Shaping an antibody against an H-type lectin domain

A glutamate on a short helix stands out at this site, which runs across that helix, the loop after it and the neighbouring strands. The target is an H-type lectin domain-containing protein from Terfezia boudieri, and the binder is an antibody Fv. Every structure and outcome here comes from computation, with nothing measured at the bench.

Target: MSTGQEFSLSLKVDSGTWSTENVRDGHPVGKTEGRILFSQKFTSVPTVIVSLTSADVSKEFNFRLKVFASHVNLEGFTVHANSWADTKIHSCGVSWLAIGH

Starting design: VH: EVQLQESGPSLVKPSQTLSLTCSVTGDSVTSGAWSWIRKFPGNKLEYMGYILRSGQTNYHPSLKSRISITRDTSKNQHYLQLSSVTTEDTATYYCANHKYSYWGEGTLVTVSA VL: DIVLTQSPATLSVTPGDSVSLSCRASQSVTSYFHWYQQKSHESPRLLIKYATELVSGIPSRFSGSGSGTDFTLSINSVETEDFGMYFCQQRFSQNPTFGGGTKLEIK

The two are predicted to dock like this:
Amino acid sequence: MSTGQEFSLSLKVDSGTWSTENVRDGHPVGKTEGRILFSQKFTSVPTVIVSLTSADVSKEFNFRLKVFASHVNLEGFTVHANSWADTKIHSCGVSWLAIGH
Amino acid sequence: EVQLQESGPSLVKPSQTLSLTCSVTGDSVTSGAWSWIRKFPGNKLEYMGYILRSGQTNYHPSLKSRISITRDTSKNQHYLQLSSVTTEDTATYYCANHKYSYWGEGTLVTVSA
Amino acid sequence: DIVLTQSPATLSVTPGDSVSLSCRASQSVTSYFHWYQQKSHESPRLLIKYATELVSGIPSRFSGSGSGTDFTLSINSVETEDFGMYFCQQRFSQNPTFGGGTKLEIK
């Protein structure tokens, strides 16, 4: 080959959506989680951002919701949608973004 | 009590689109989430896709280019369309609620010339 | 996809025996895991949800245990109506998957 090839680390981006309805019906529970698998493996553990995009909440209780990622590895991550106290979240949806190499 | 019933053709030719209907009674189609599952010869069950209460869909990646799940509130039905079928799509097709606690009776679809 | 491996493939028993069916996941599914029964010429029937929760209307001789990757369905004193196929399912990942099934048959 007449040209040299410079190796560089290209950023990989993967994204998608998730809903608590993927794993449960509309009956509220305090903790909901699921596993998201990347469309291909990263070569290093990516940074993952999870963002709330929708929520169906009871009008009779305060809104308390935390969405986040945990157990991030080369193949995927665990998404969480958690409430606390007497909060009733019937469902919620998130978008997620993974950036890495 | 929720009841589900599949309907549609039992024979489809290769390259055509398989279209199935799931009729829902005992609940509104928009107040639930609904799934399609198929069982191949040899007893292998395969999740195909679902439609959520919001209307958001999820499809198995192996089918994503060929599958569509929709619903019609006026008829209280949801639908499966699978395009470009081959003999490998021969299976018994079930509709179910998202909890998989109510299933239709299933309908055998044969893809054959 | 998360692969579920059921064992044994076939289990032959006499009515009255107590049995256990195994399902192993290729990675942790926590407790987002369910068991189904399918008798000949019938649709699948949900037995156990979330690994251990007996579904309303299912006889108490059925129970489930496990979490993570190893799950067990137990039937205490098998009855003639229990013969058929049993499937495990995970819904932890966004694309649910099923095990290959265990056939429970009369000895």

Residues are numbered sequentially along each chain, not by an antibody scheme. That glutamate, target E21, begins in a salt bridge with heavy-chain R53. Light-chain Y32 rests on target V23 and E33, while light-chain F92 and Q94 pair their backbones with target R35. Each design is compared with the current lead, at first the starting design.

Is light-chain P96L likely to gain or lose affinity? Prediction: Likely to gain. The CDR-L3 proline makes no consistent contact, and leucine only grazes target N22. So light a touch hardly explains the gain, though removing proline may let the loop settle differently. This becomes the current lead.

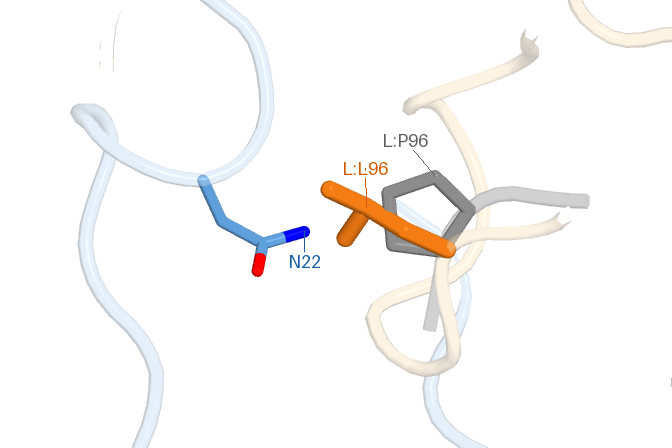
Light-chain P96L near target N22, with the old side chain gray, the new one orange and target residues blue. Here and below, any dashes link polar atoms that lie close in one sampled model; the description keeps to bonds found in a majority of the models.

Might heavy-chain L52T with light-chain Y32S/F92H bind more poorly? Prediction: Yes, much poorer binding is expected. Heavy-chain T52 loses leucine's packing on target E21. Light-chain S32 hydrogen-bonds to the backbone of target V23 but gives up packing on V23 and E33, and light-chain H92 also lets go of E33. The combined loss of packing is a plausible cause, and the lead stays.

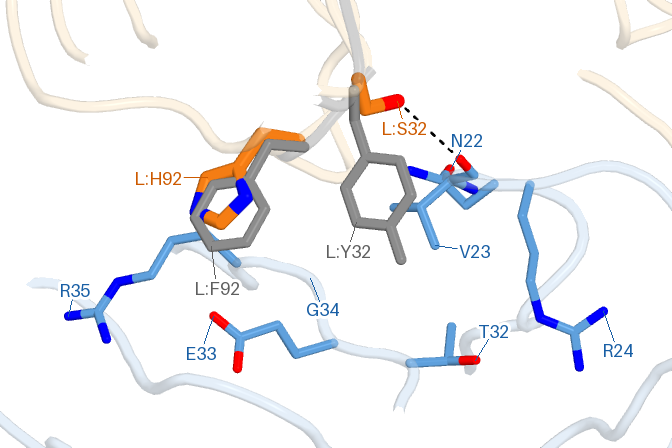
Light-chain Y32S/F92H with target V23, E33, G34 and R35.

Does light-chain S93A do anything to binding? Prediction: Not really, it looks neutral. Serine only brushes target N22, R35 and L37, and alanine still brushes the first two. The hydroxyl seems dispensable, and the lead is unchanged.

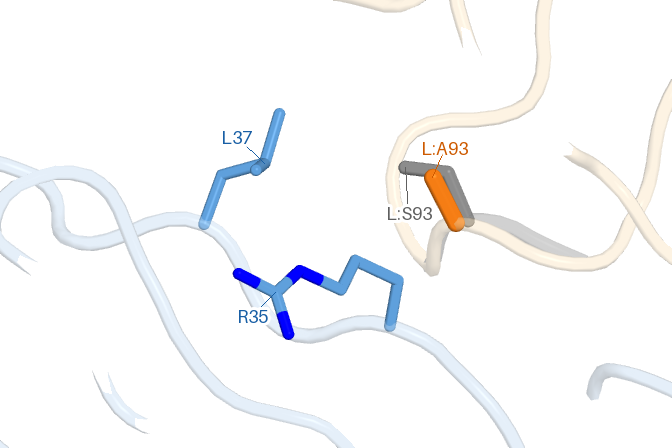
Light-chain S93A beside target R35 and L37.

Does light-chain S93L improve or worsen binding? Prediction: Neither; it should be about the same. Leucine turns serine's glancing contacts into packing on target R35, I36 and L37. There is apparently room here, but filling it brings no clear reward, so serine stays.

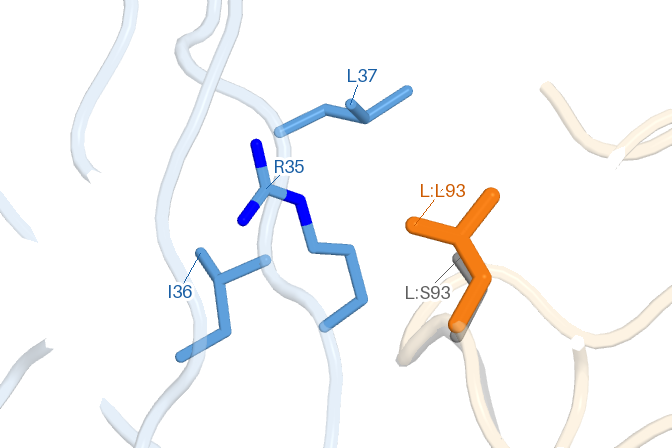
Light-chain S93L beside target R35, I36 and L37.

Could heavy-chain S54T/N58Y give a tighter hold? Prediction: Yes, a tighter hold is expected. In CDR-H2, T54 just reaches the target's S54, where serine had no regular partner. Heavy-chain Y58 loses asparagine's faint contact with target T17 and finds no stable replacement. These contacts do not explain the gain, and neither change can be credited alone. Both join the current lead.

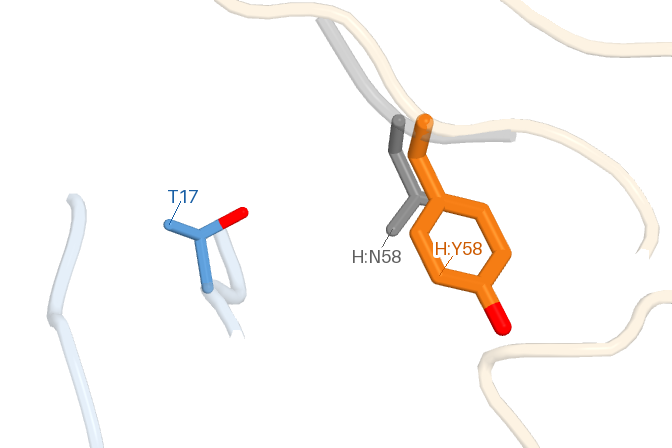
Heavy-chain N58Y near target T17.

Would light-chain T30S be a step backward? Prediction: No, more like standing still. Threonine and serine both skim target E33, so the methyl group probably matters little at this edge of CDR-L1. The lead keeps threonine.

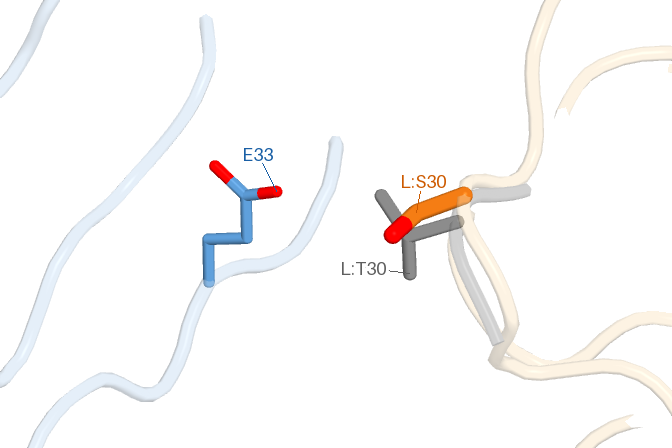
Light-chain T30S next to target E33.

Is light-chain Y50E/F92T likely to gain or lose affinity? Prediction: Likely to lose a great deal. Light-chain Y50 lies against target R24 and hydrogen-bonds to the backbone of D25, and glutamate does neither. Light-chain T92 still holds target R35 but no longer covers E33 and G34. A new salt bridge from heavy-chain K99 to target D25 apparently cannot make up for the missing rings. The lead stands.

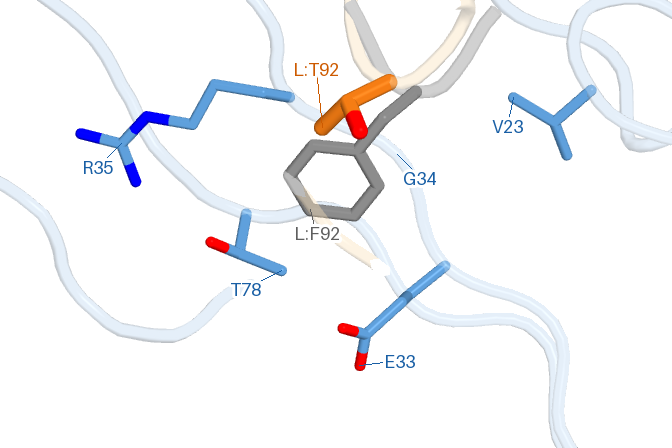
Light-chain F92T with target E33, G34 and R35.

Might heavy-chain L52I with light-chain R91G/F92L bind more poorly? Prediction: Yes, it should bind far more poorly. Heavy-chain I52 sits more closely on target E21, and light-chain L92 keeps phenylalanine's partners. Light-chain G91, however, cannot make arginine's hydrogen bonds to the backbone of target E21 and N22. That makes R91G the main suspect, though it is not tested alone. Nothing is carried forward.

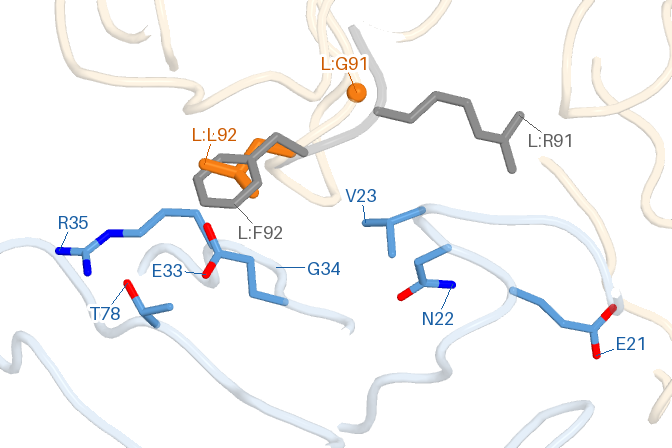
Light-chain R91G/F92L with target E21, N22, V23, E33, G34 and R35.

Does heavy-chain Y50E/T54S with light-chain R91S do anything to binding? Prediction: Yes, it should weaken it. Heavy-chain E50 keeps tyrosine's hydrogen bond to target N22, and heavy-chain S54 trades a faint touch on target S54 for one on E21. Light-chain S91 loses arginine's bonds to the helix backbone, probably because it is too short. The lead is kept.

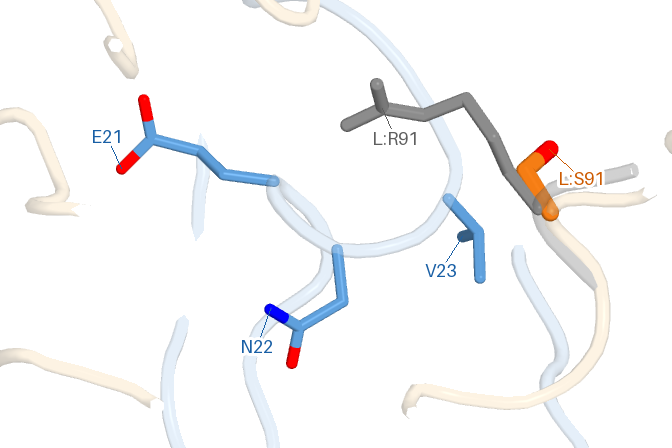
Light-chain R91S facing target E21, N22 and V23.

Does heavy-chain T54D/K99G with light-chain T30S improve or worsen binding? Prediction: Neither; it looks neutral. Heavy-chain D54 loses a slight contact with target S54, and heavy-chain G99 gives up lysine's packing on target D25. Light-chain S30 gains a hydrogen bond to target E33. These effects may be small or may cancel, and the lead remains.

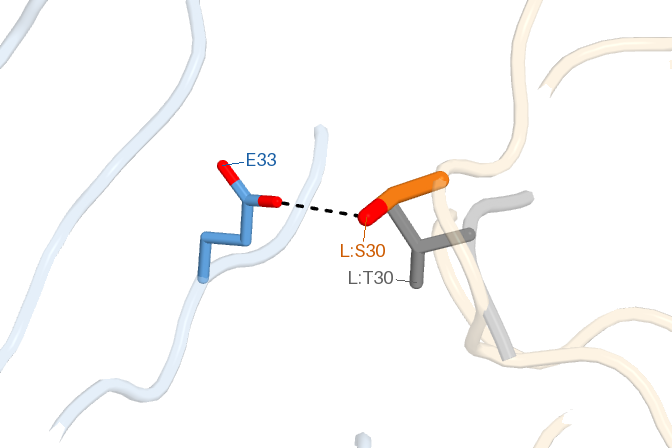
Light-chain T30S alongside target E33.

Could heavy-chain Y50L with light-chain S93D give a tighter hold? Prediction: No, a much looser hold is expected. Heavy-chain L50 has no polar group to keep tyrosine's hydrogen bond to target N22. Light-chain D93 moves closer to target R35 than serine but forms no salt bridge. The lost bond or a poorly paired charge could be responsible, and neither change is kept.

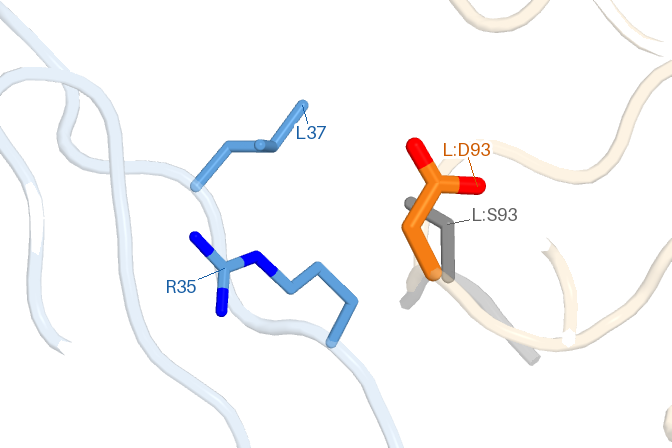
Light-chain S93D beside target R35 and L37.

Would heavy-chain K99F with light-chain Y32S/F92R be a step backward? Prediction: Yes, binding is expected to worsen. Heavy-chain F99 leans on target R24 instead of D25. Light-chain R92 keeps phenylalanine's contacts and adds a salt bridge to target E33, but light-chain S32 scarcely reaches target V23. The new charge pair seems not to offset the lost rings, so the lead holds.

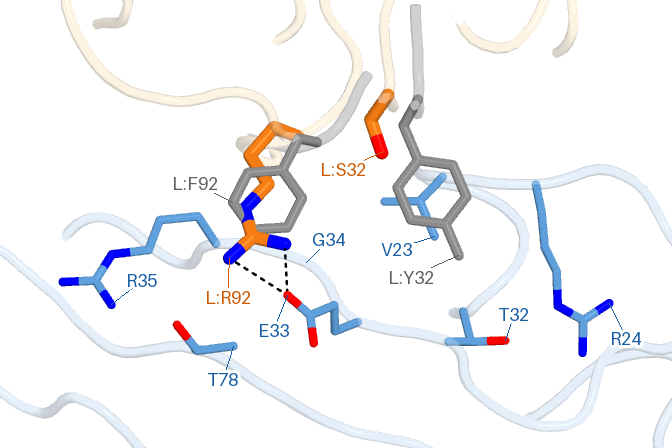
Light-chain Y32S/F92R with target V23, E33, G34 and R35.

Is heavy-chain L52N/Q56I with light-chain F92M likely to gain or lose affinity? Prediction: Likely to lose heavily. Heavy-chain N52 drops light contacts with target S19 and E21, and heavy-chain I56 drops one with T17. Light-chain M92 keeps the backbone bond to target R35 but stops packing against it. Several small losses may add up, and the lead is unchanged.

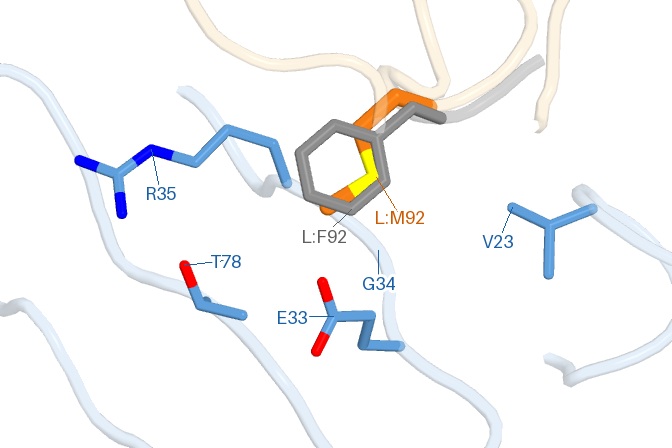
Light-chain F92M with target E33, G34 and R35.

Might light-chain Y32F bind more poorly? Prediction: Yes, poorer binding is expected. Phenylalanine still sits on target V23 and adds packing on E33, so the loss points to the missing hydroxyl. Tyrosine hydrogen-bonds to the backbone of target E33 in some models, though not in the current lead's, so that explanation is tentative. Tyrosine stays.

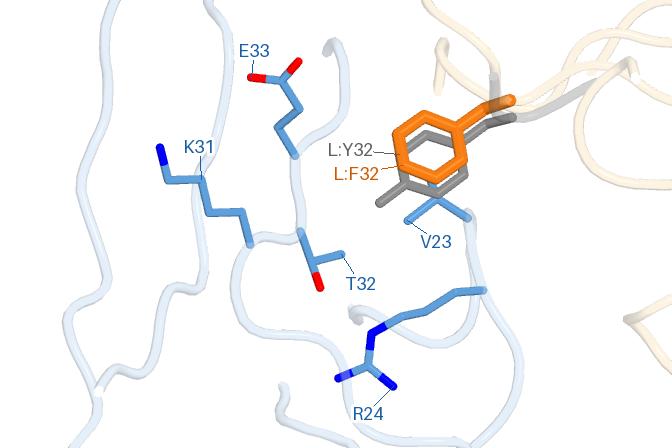
Light-chain Y32F with target V23 and E33.

Does light-chain Y32F/K49H do anything to binding? Prediction: Yes, it should weaken it. Phenylalanine again rests on target V23 and E33, while neither lysine nor histidine at the framework position makes lasting contact. The result resembles Y32F alone, and the lead stands.

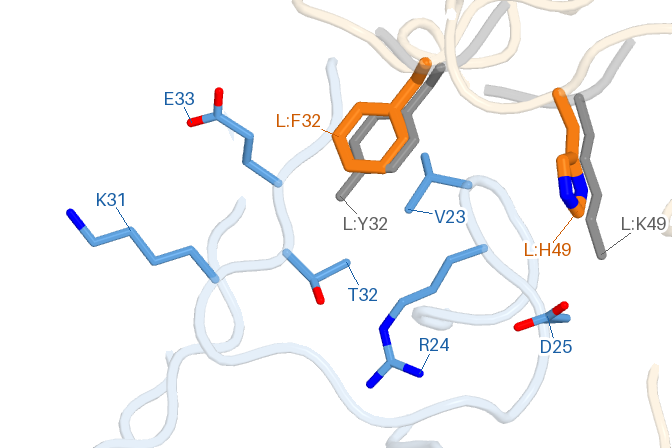
Light-chain Y32F/K49H with target V23, R24, D25 and E33.

Does heavy-chain K99G with light-chain V55E/S93T improve or worsen binding? Prediction: It should improve it. Light-chain T93 presses on target R35, which serine only brushes. Heavy-chain G99 leaves target D25, and light-chain position 55 has no regular contact before or after. Elsewhere, heavy-chain R53 and Y58 close in on target E21 and N22, while light-chain Y50 releases R24 and D25. A better fit to the helix may explain the gain, but no single change can claim it. This becomes the current lead.

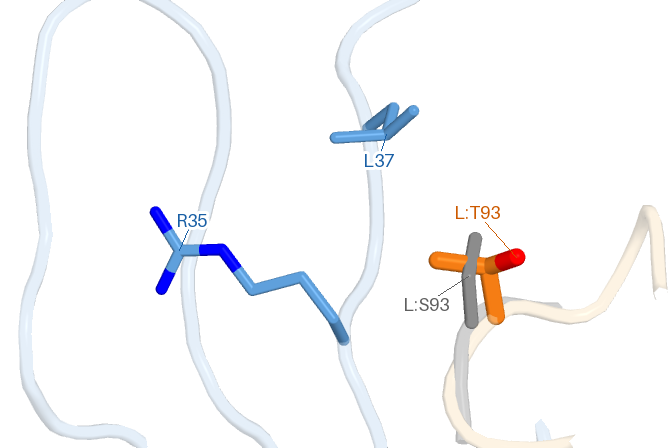
Light-chain S93T beside target R35 and L37.

That design is the best overall, with a confidently modelled interface and far better predicted binding than the start. It carries heavy-chain S54T/N58Y/K99G and light-chain V55E/S93T/P96L.

Final design: VH: EVQLQESGPSLVKPSQTLSLTCSVTGDSVTSGAWSWIRKFPGNKLEYMGYILRTGQTYYHPSLKSRISITRDTSKNQHYLQLSSVTTEDTATYYCANHGYSYWGEGTLVTVSA VL: DIVLTQSPATLSVTPGDSVSLSCRASQSVTSYFHWYQQKSHESPRLLIKYATELESGIPSRFSGSGSGTDFTLSINSVETEDFGMYFCQQRFTQNLTFGGGTKLEIK

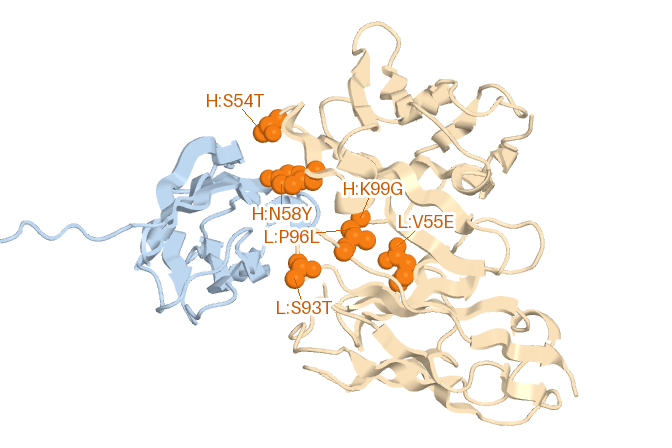
The whole final complex, with the target pale blue, the binder pale orange and side chains that differ from the start as orange spheres.

What does this target want from a binder? The predictions favor surrounding its E21 to V23 helix. In the final model, heavy-chain R53 forms salt bridges with target E21 and D56, heavy-chain L52 packs on E21, and heavy-chain Y50 hydrogen-bonds to N22. Light-chain R91 supplies a long hydrogen-bond donor for the helix backbone. Heavy-chain Q56 and Y58 offer polar groups to target T17.

Along the target's E33 to R35 strand, the predictions favor tyrosine at light-chain 32, hydroxyl included, and phenylalanine at light-chain 92, whose backbone pairs with R35. Light-chain Q94 reaches target T17, W18, N22 and I36. Leucine is preferred to proline at light-chain 96, while light-chain 93 tolerates several uncharged side chains and contact with target D25 appears optional.

They argue against removing the hydroxyl of light-chain Y32, shortening light-chain R91, or replacing light-chain F92, heavy-chain Y50 or heavy-chain L52. Only the first is shown by a lone change; the other warnings come from combined changes and are less certain.